The target was a helix-turn-helix domain-containing protein from Nocardiopsaceae.

Target sequence (possibly a single domain of the protein): MRATAQLDPSGAAPDKTSLRQRSASQLWSVHETAAYLCVPEKTLYRWRYMETGPPSHRVGRYVRYVPDEVHAWVLQQP

Starting antibody Fv (VH and VL, each numbered sequentially): VH: QVQLVQSGAEVKKPGASVKVSCKASGYTFLDFHIHWVRQAPGQGLEWMGYISPRKGTAKYNEKFKGKATMTSDTSASTAYMELSSLRSDDTAVYYCARDLPLGLTPLYWGQGTTVTVSS VL: DIVMTQSPSTLSASVGDRVTITCKASQSVDTKLAWYQQKPGKAPKLLISDASTLQSGVPSRFSGSGSGTEFTLTISSLQPDDFATYFCQQEWRTPLTFGQGTKLEIK

All structures and changes in binding described here came from computational prediction, and none was measured experimentally.

In step 1, VH p.Phe32Tyr was predicted to be harmless, performing about as well as the starting design, which remained the baseline. Phe32, in CDR-H1, only grazed target Tyr49. Tyrosine kept that marginal contact and also brushed target Arg46, but its added hydroxyl formed no hydrogen bond with the target, which may explain why so little changed.

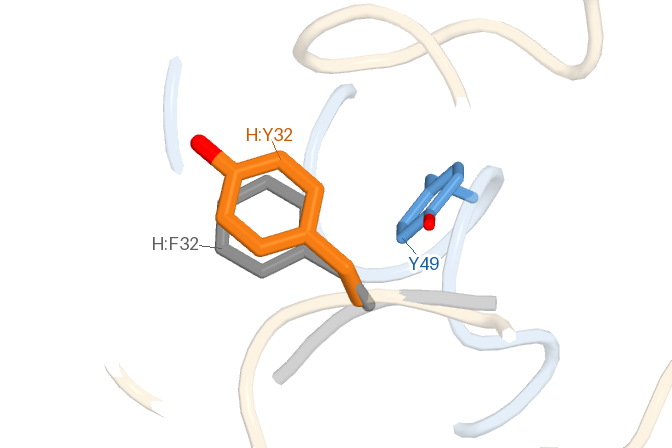
VH p.Phe32Tyr beside target Tyr49, with the old side chain in gray, the new one in orange and the target in blue. Here and below, any dashes link polar atoms that lie close in one sampled model; the discussion ignores those that don't recur across predictions.

Step 2, VL p.Trp92Tyr, was predicted to be harmful and was not kept. Trp92, in CDR-L3, hydrogen-bonded through its backbone to target Arg58 and lay against target Arg58, Gly60 and Arg61. The tyrosine variant could not be placed reliably on the target, so its contacts were unknown. A smaller ring may have covered this strand and the adjoining loop less well than the broad indole did.

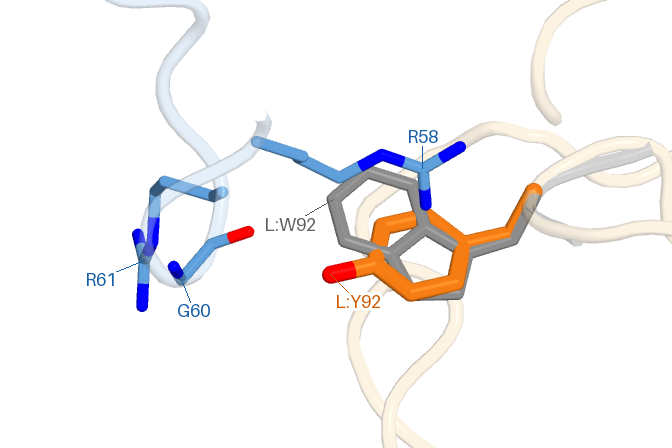
VL p.Trp92Tyr with target Arg58, Gly60 and Arg61, the variant superimposed on the baseline pose.

VH p.Tyr50Trp, in step 3, was also predicted to be harmful. In the baseline, Tyr50 of CDR-H2 formed a hydrogen bond with target Glu51, a loop residue. No dependable binding arrangement emerged for the variant. Tryptophan is bulkier and lacks the phenolic hydroxyl, so it plausibly could not offer the carboxylate a donor in the same place. Tyr50 was retained.

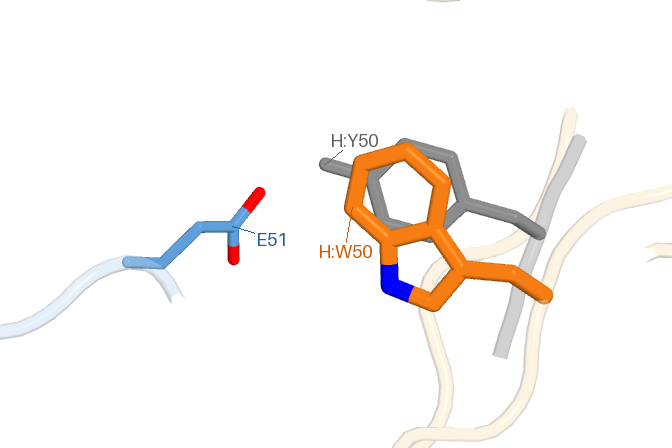
VH p.Tyr50Trp shown with target Glu51.

Step 4 introduced VH p.His33Phe, which was predicted to be harmful and was set aside. His33, in CDR-H1, rested against target Tyr49, with hydrogen bonds involving the backbone of each residue. The variant's position on the target was uncertain. Phenylalanine preserves a flat ring but has no side-chain donor or acceptor, suggesting that a ring alone did not meet the needs of this site.

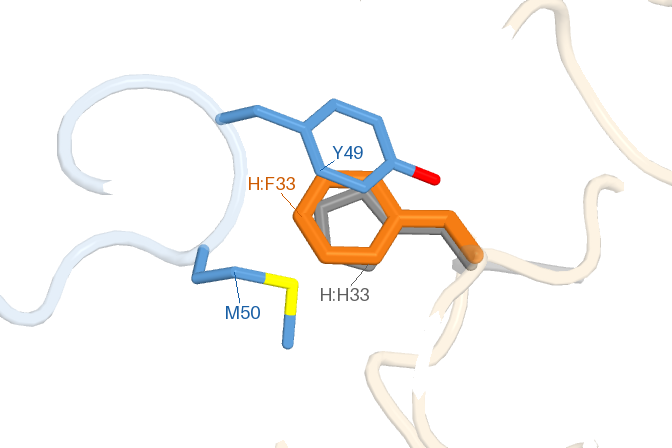
VH p.His33Phe with target Tyr49 and Met50, the variant overlaid on the baseline pose.

For VH p.Leu102His, in step 5, the predicted effect was harmful, and the baseline stood. Leu102, in CDR-H3, packed against Arg46 on a target helix. The variant complex was too uncertain for its contacts to be read. An arginine offers a nonpolar stem as well as a charged tip, and leucine may have suited that surface better than the more polar imidazole.

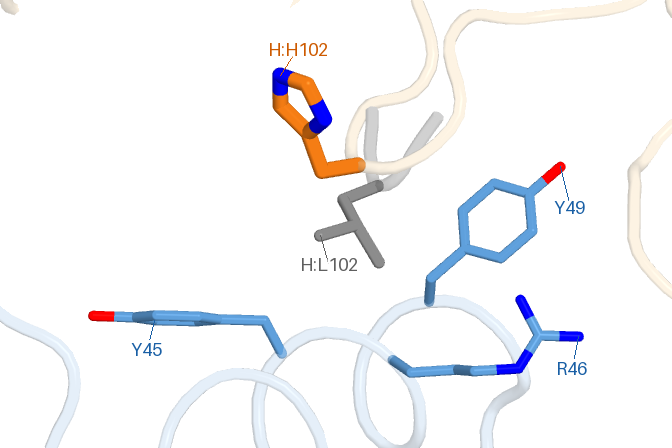
VH p.Leu102His with target Tyr45, Arg46 and Tyr49, the variant placed on the baseline pose.

In step 6, VH p.His33Lys was predicted to be harmless but brought no advantage, so it was not adopted. Whether lysine preserved the packing and hydrogen bonds between His33 and target Tyr49 could not be judged, because the variant had no reliable pose. Unlike phenylalanine, lysine can donate hydrogen bonds from its side chain, a possible reason for its being tolerated.

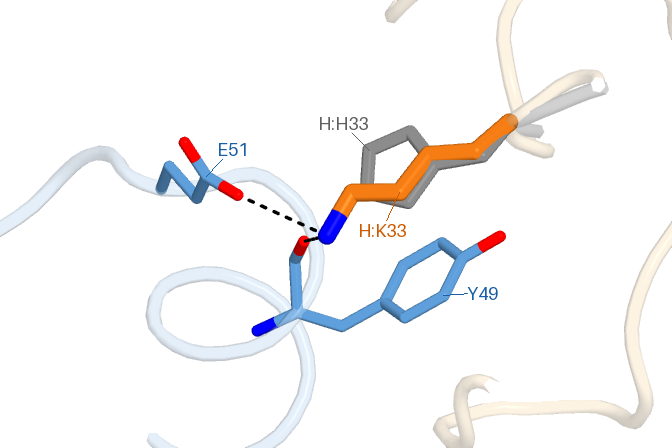
VH p.His33Lys shown with target Tyr49 and Glu51.

Step 7, VH p.Leu102Asp, was predicted to be harmful and left the baseline unchanged. The mutation replaced the leucine lying against target Arg46 with a short, charged side chain. Aspartate can in principle pair with arginine, but there was no trustworthy model of the complex to support such a pairing. As with histidine, loss of nonpolar surface was a plausible cause.

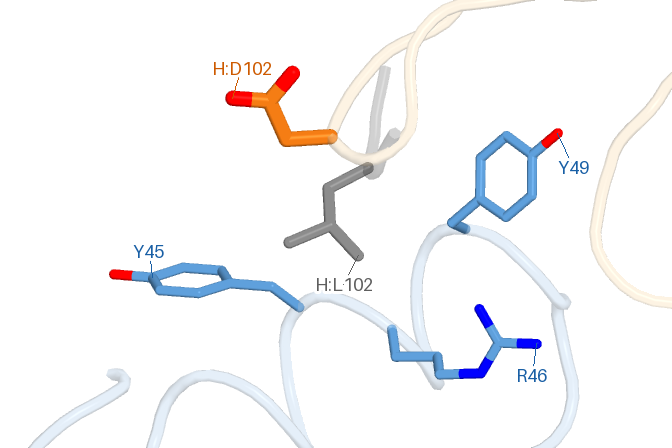
VH p.Leu102Asp with target Tyr45, Arg46 and Tyr49, the variant superimposed on the baseline pose.

VH p.Ser52Leu, in step 8, was predicted to be helpful by a large margin and gave the new baseline. Ser52, in CDR-H2, had made no consistent contact with the target, whereas leucine packed against target Met50 and Glu51. The surrounding interface shifted too. VH His33 gained hydrogen bonds to target Tyr49 and Glu51, and VH Tyr50 came to rest against the same glutamate. In exchange, VH Lys55 lost its salt bridge with target Glu51, and VH Leu104 no longer packed against target Tyr49. The larger, nonpolar side chain probably filled space that serine had left empty where the target helix gives way to a loop, and may thereby have helped seat its neighbours.

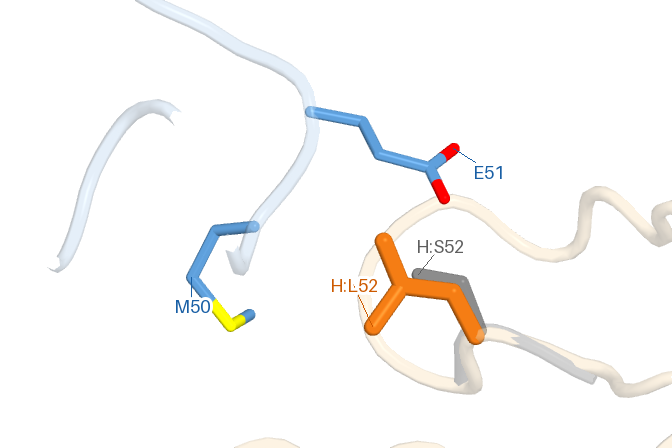
VH p.Ser52Leu shown with target Met50 and Glu51.

Step 9 applied VH p.His33Lys to the baseline carrying VH Leu52, where it was predicted to be helpful and was carried forward. Lysine preserved the packing and backbone-mediated hydrogen bonds with target Tyr49. It gave up histidine's additional hydrogen bond to that residue, and replaced the hydrogen bond to target Glu51 with a salt bridge. Nearby, the backbone of VH Asp31 gained a hydrogen bond to target Arg46. Since the same mutation had been neutral in step 6, its value depended on the background, perhaps because Leu52 steadied an arrangement in which the amine could reach the carboxylate.

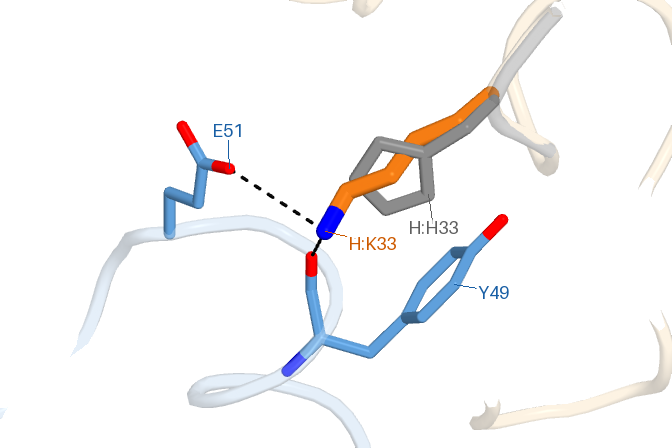
VH p.His33Lys with target Tyr49 and Glu51, the preceding binder overlaid on the variant's pose.

In step 10, VL p.Arg93Phe was predicted to be harmless, with no clear gain, and was not kept. Arg93, in CDR-L3, held a positive charge close to target Arg58. Phenylalanine removed that pairing of like charges and packed against the target arginine instead. Both changes looked favorable, so the contacts did not explain the lack of improvement.

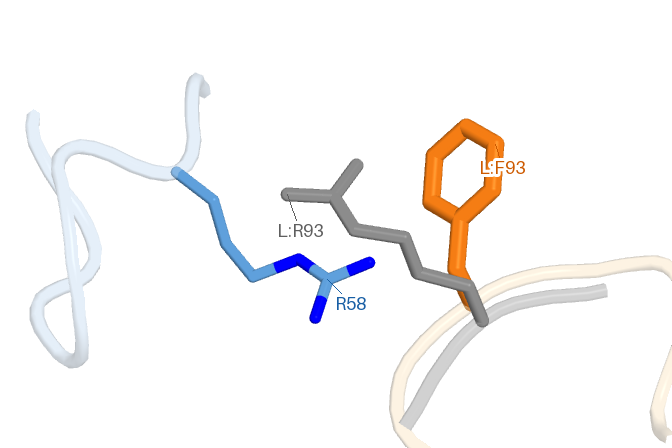
VL p.Arg93Phe beside target Arg58.

The mutation in step 11, VH p.Phe32Met, was predicted to be harmful and was discarded. Both side chains made only glancing contact with target Tyr49, leaving no evident cause at the interface. Given that tyrosine had been tolerated here, an aromatic ring may have supported the shape of CDR-H1 in a way that flexible methionine could not.

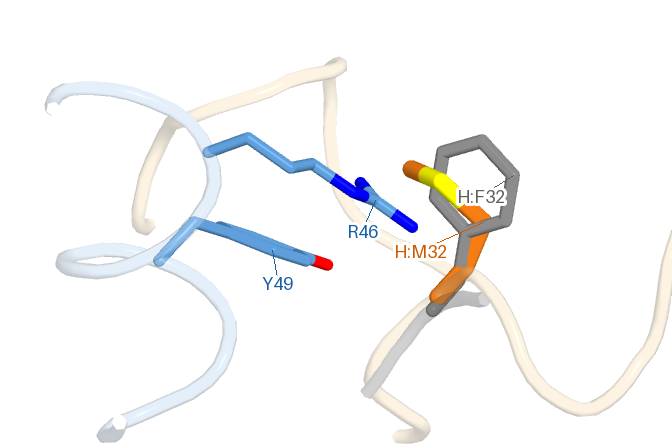
VH p.Phe32Met shown with target Arg46 and Tyr49.

Step 12 tested VH p.Leu104Phe, and its predicted effect was harmful. Leu104, in CDR-H3, had lost its packing against target Tyr49 in step 8, and phenylalanine likewise made no persistent contact with the target. Direct contacts therefore did not account for the result, although the larger ring might have fitted poorly within the antibody. Leucine stayed in the baseline.

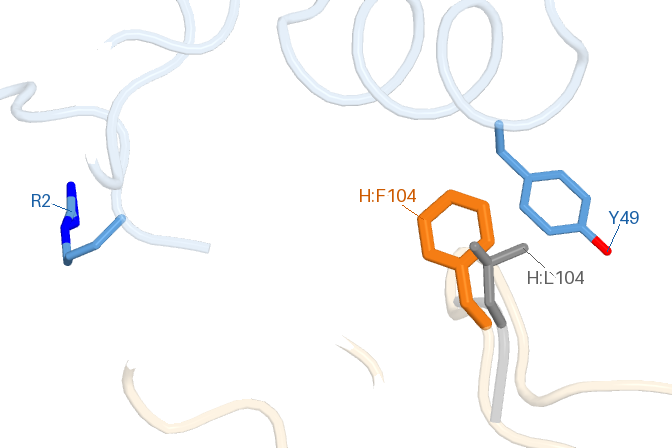
VH p.Leu104Phe shown with target Arg2 and Tyr49.

VH p.Thr57Leu was predicted to be harmful in step 13 and was not carried forward. Thr57, in CDR-H2, lightly touched target Glu51, while leucine had no stable contact with the target. So small a loss was an incomplete explanation. The polar, beta-branched threonine may also have favored the local conformation of CDR-H2.

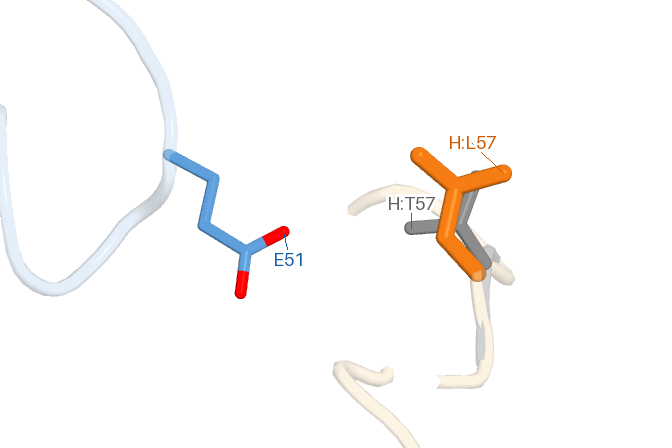
VH p.Thr57Leu beside target Glu51.

In step 14, VH p.Leu104Trp was predicted to be harmful, and the baseline was retained. Neither leucine nor tryptophan engaged the target consistently, so the extra bulk bought no new interface. Together with the phenylalanine result, this suggested that large aromatic side chains at this position disturbed CDR-H3 or its surroundings.

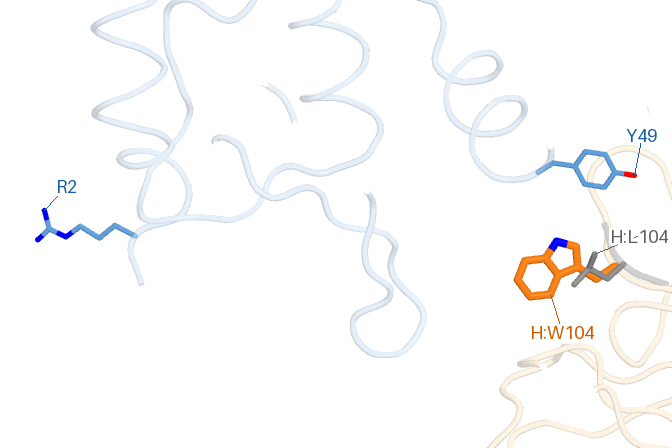
VH p.Leu104Trp shown with target Arg2 and Tyr49.

Step 15, VL p.Arg93Ser, was predicted to be helpful and entered the baseline. Where arginine had placed a like charge near target Arg58, the small, neutral serine only brushed that residue. Relief of repulsion probably contributed, but could not be the whole explanation, because phenylalanine had also removed the charge without benefit. Small size or polarity may have mattered as well at this position next to VL Trp92.

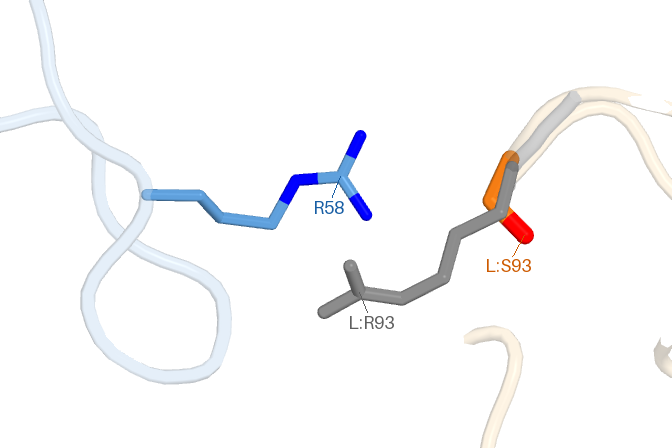
VL p.Arg93Ser beside target Arg58.

Repeated on the updated baseline in step 16, VH p.Leu102Asp was again predicted to be harmful and was rejected. By this point Leu102 packed against target Tyr45, Arg46 and Tyr49, which lie together on a helical surface. Aspartate only skimmed the latter two and formed no salt bridge with the arginine. VH Arg54 no longer sat near the like charge of target Arg46, but any relief was evidently insufficient. The result supported the inference that this patch favored nonpolar packing over an opposite charge.

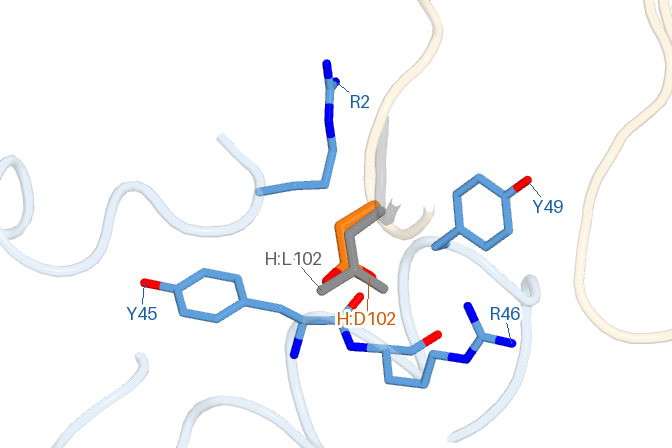
VH p.Leu102Asp with target Arg2, Tyr45, Arg46 and Tyr49, the preceding binder overlaid on the variant's pose.

Step 17 returned to VH p.Phe32Tyr, which was once more predicted to be harmless and was not adopted. Either ring made only slight contact with target Tyr49. The added hydroxyl thus made little difference in both backgrounds, consistent with a role that depended mainly on the ring.

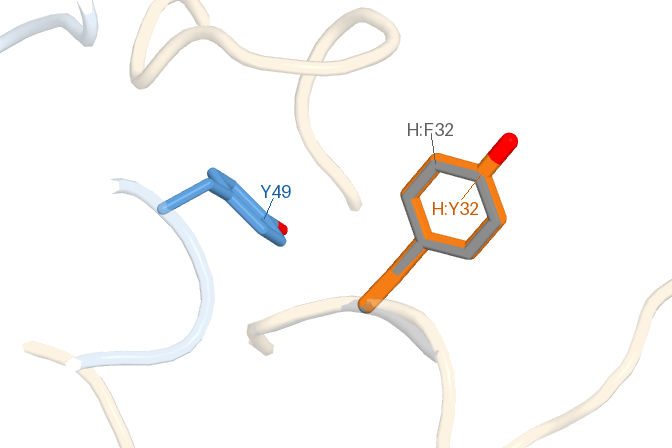
VH p.Phe32Tyr with target Tyr49, the preceding binder superimposed on the variant's pose.

In step 18, VH p.Tyr50Gln was predicted to be harmful, and tyrosine was kept. Tyr50 both hydrogen-bonded to target Glu51 and packed against it, whereas glutamine scarcely reached it. Although glutamine can donate hydrogen bonds, it is shorter and more flexible. With tryptophan also disfavored, the site appeared to prefer a rigid ring with a hydroxyl at its far end.

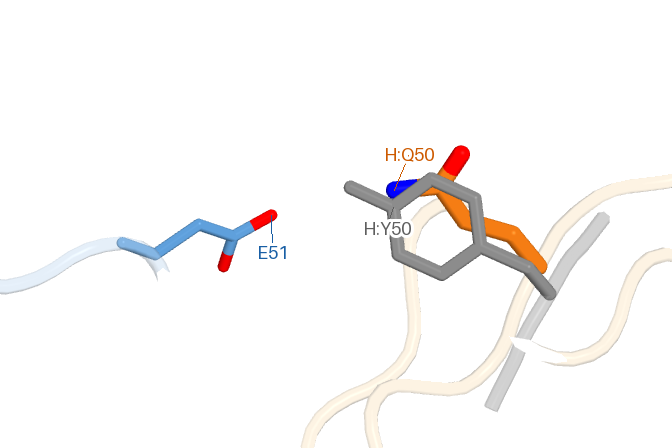
VH p.Tyr50Gln beside target Glu51.

The best design of the series was the baseline established in step 15, carrying VH p.His33Lys/p.Ser52Leu and VL p.Arg93Ser. It was predicted to bind far better than the starting design, and its interface was modelled with confidence.

Final sequences: VH: QVQLVQSGAEVKKPGASVKVSCKASGYTFLDFKIHWVRQAPGQGLEWMGYILPRKGTAKYNEKFKGKATMTSDTSASTAYMELSSLRSDDTAVYYCARDLPLGLTPLYWGQGTTVTVSS VL: DIVMTQSPSTLSASVGDRVTITCKASQSVDTKLAWYQQKPGKAPKLLISDASTLQSGVPSRFSGSGSGTEFTLTISSLQPDDFATYFCQQEWSTPLTFGQGTKLEIK

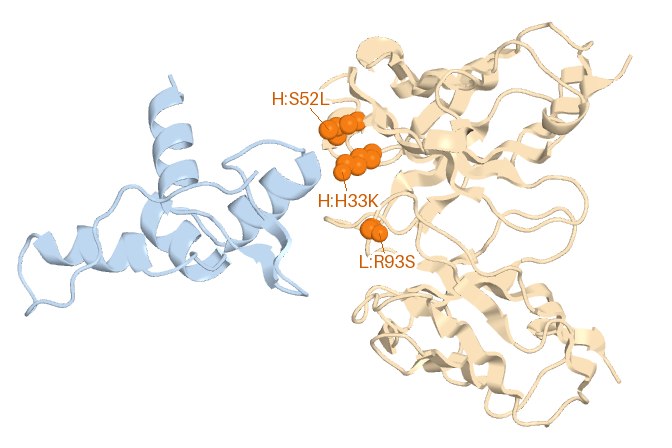
The whole final complex, with the target in pale blue, the antibody in pale orange and the side chains that differ from the start as orange spheres.

Overall, the predictions favored a binder whose VH covered the target's helical residues Tyr45, Arg46, Tyr49 and Met50 and surrounded the adjacent Glu51. Leucine suited both VH 52, against target Met50 and Glu51, and VH 102, against target Tyr45, Arg46 and Tyr49. Target Glu51 was best served by a tyrosine at VH 50 and, once VH Leu52 was present, a salt-bridging lysine at VH 33 that also engaged target Tyr49. Other modelled contacts came from positions that were never varied: VH Asp31 paired with target Arg46, VH Asp99 hydrogen-bonded to target Tyr49, VH Lys55 hydrogen-bonded to the backbone of target Glu51, VH Arg54 lay against target Met50, and VL Asp30 against target Arg61. For target Arg58, Gly60 and Arg61, the predictions favored a broad tryptophan at VL 92 with a small, uncharged neighbour at VL 93.

The predictions argued against polar or acidic residues at VH 102, a purely nonpolar ring at VH 33, either tested replacement for VH Tyr50, a smaller ring at VL 92 and an arginine facing target Arg58. Positions with little direct contact also mattered: the favored choices were an aromatic residue at VH 32, threonine over leucine at VH 57, and leucine over a bulky aromatic residue at VH 104.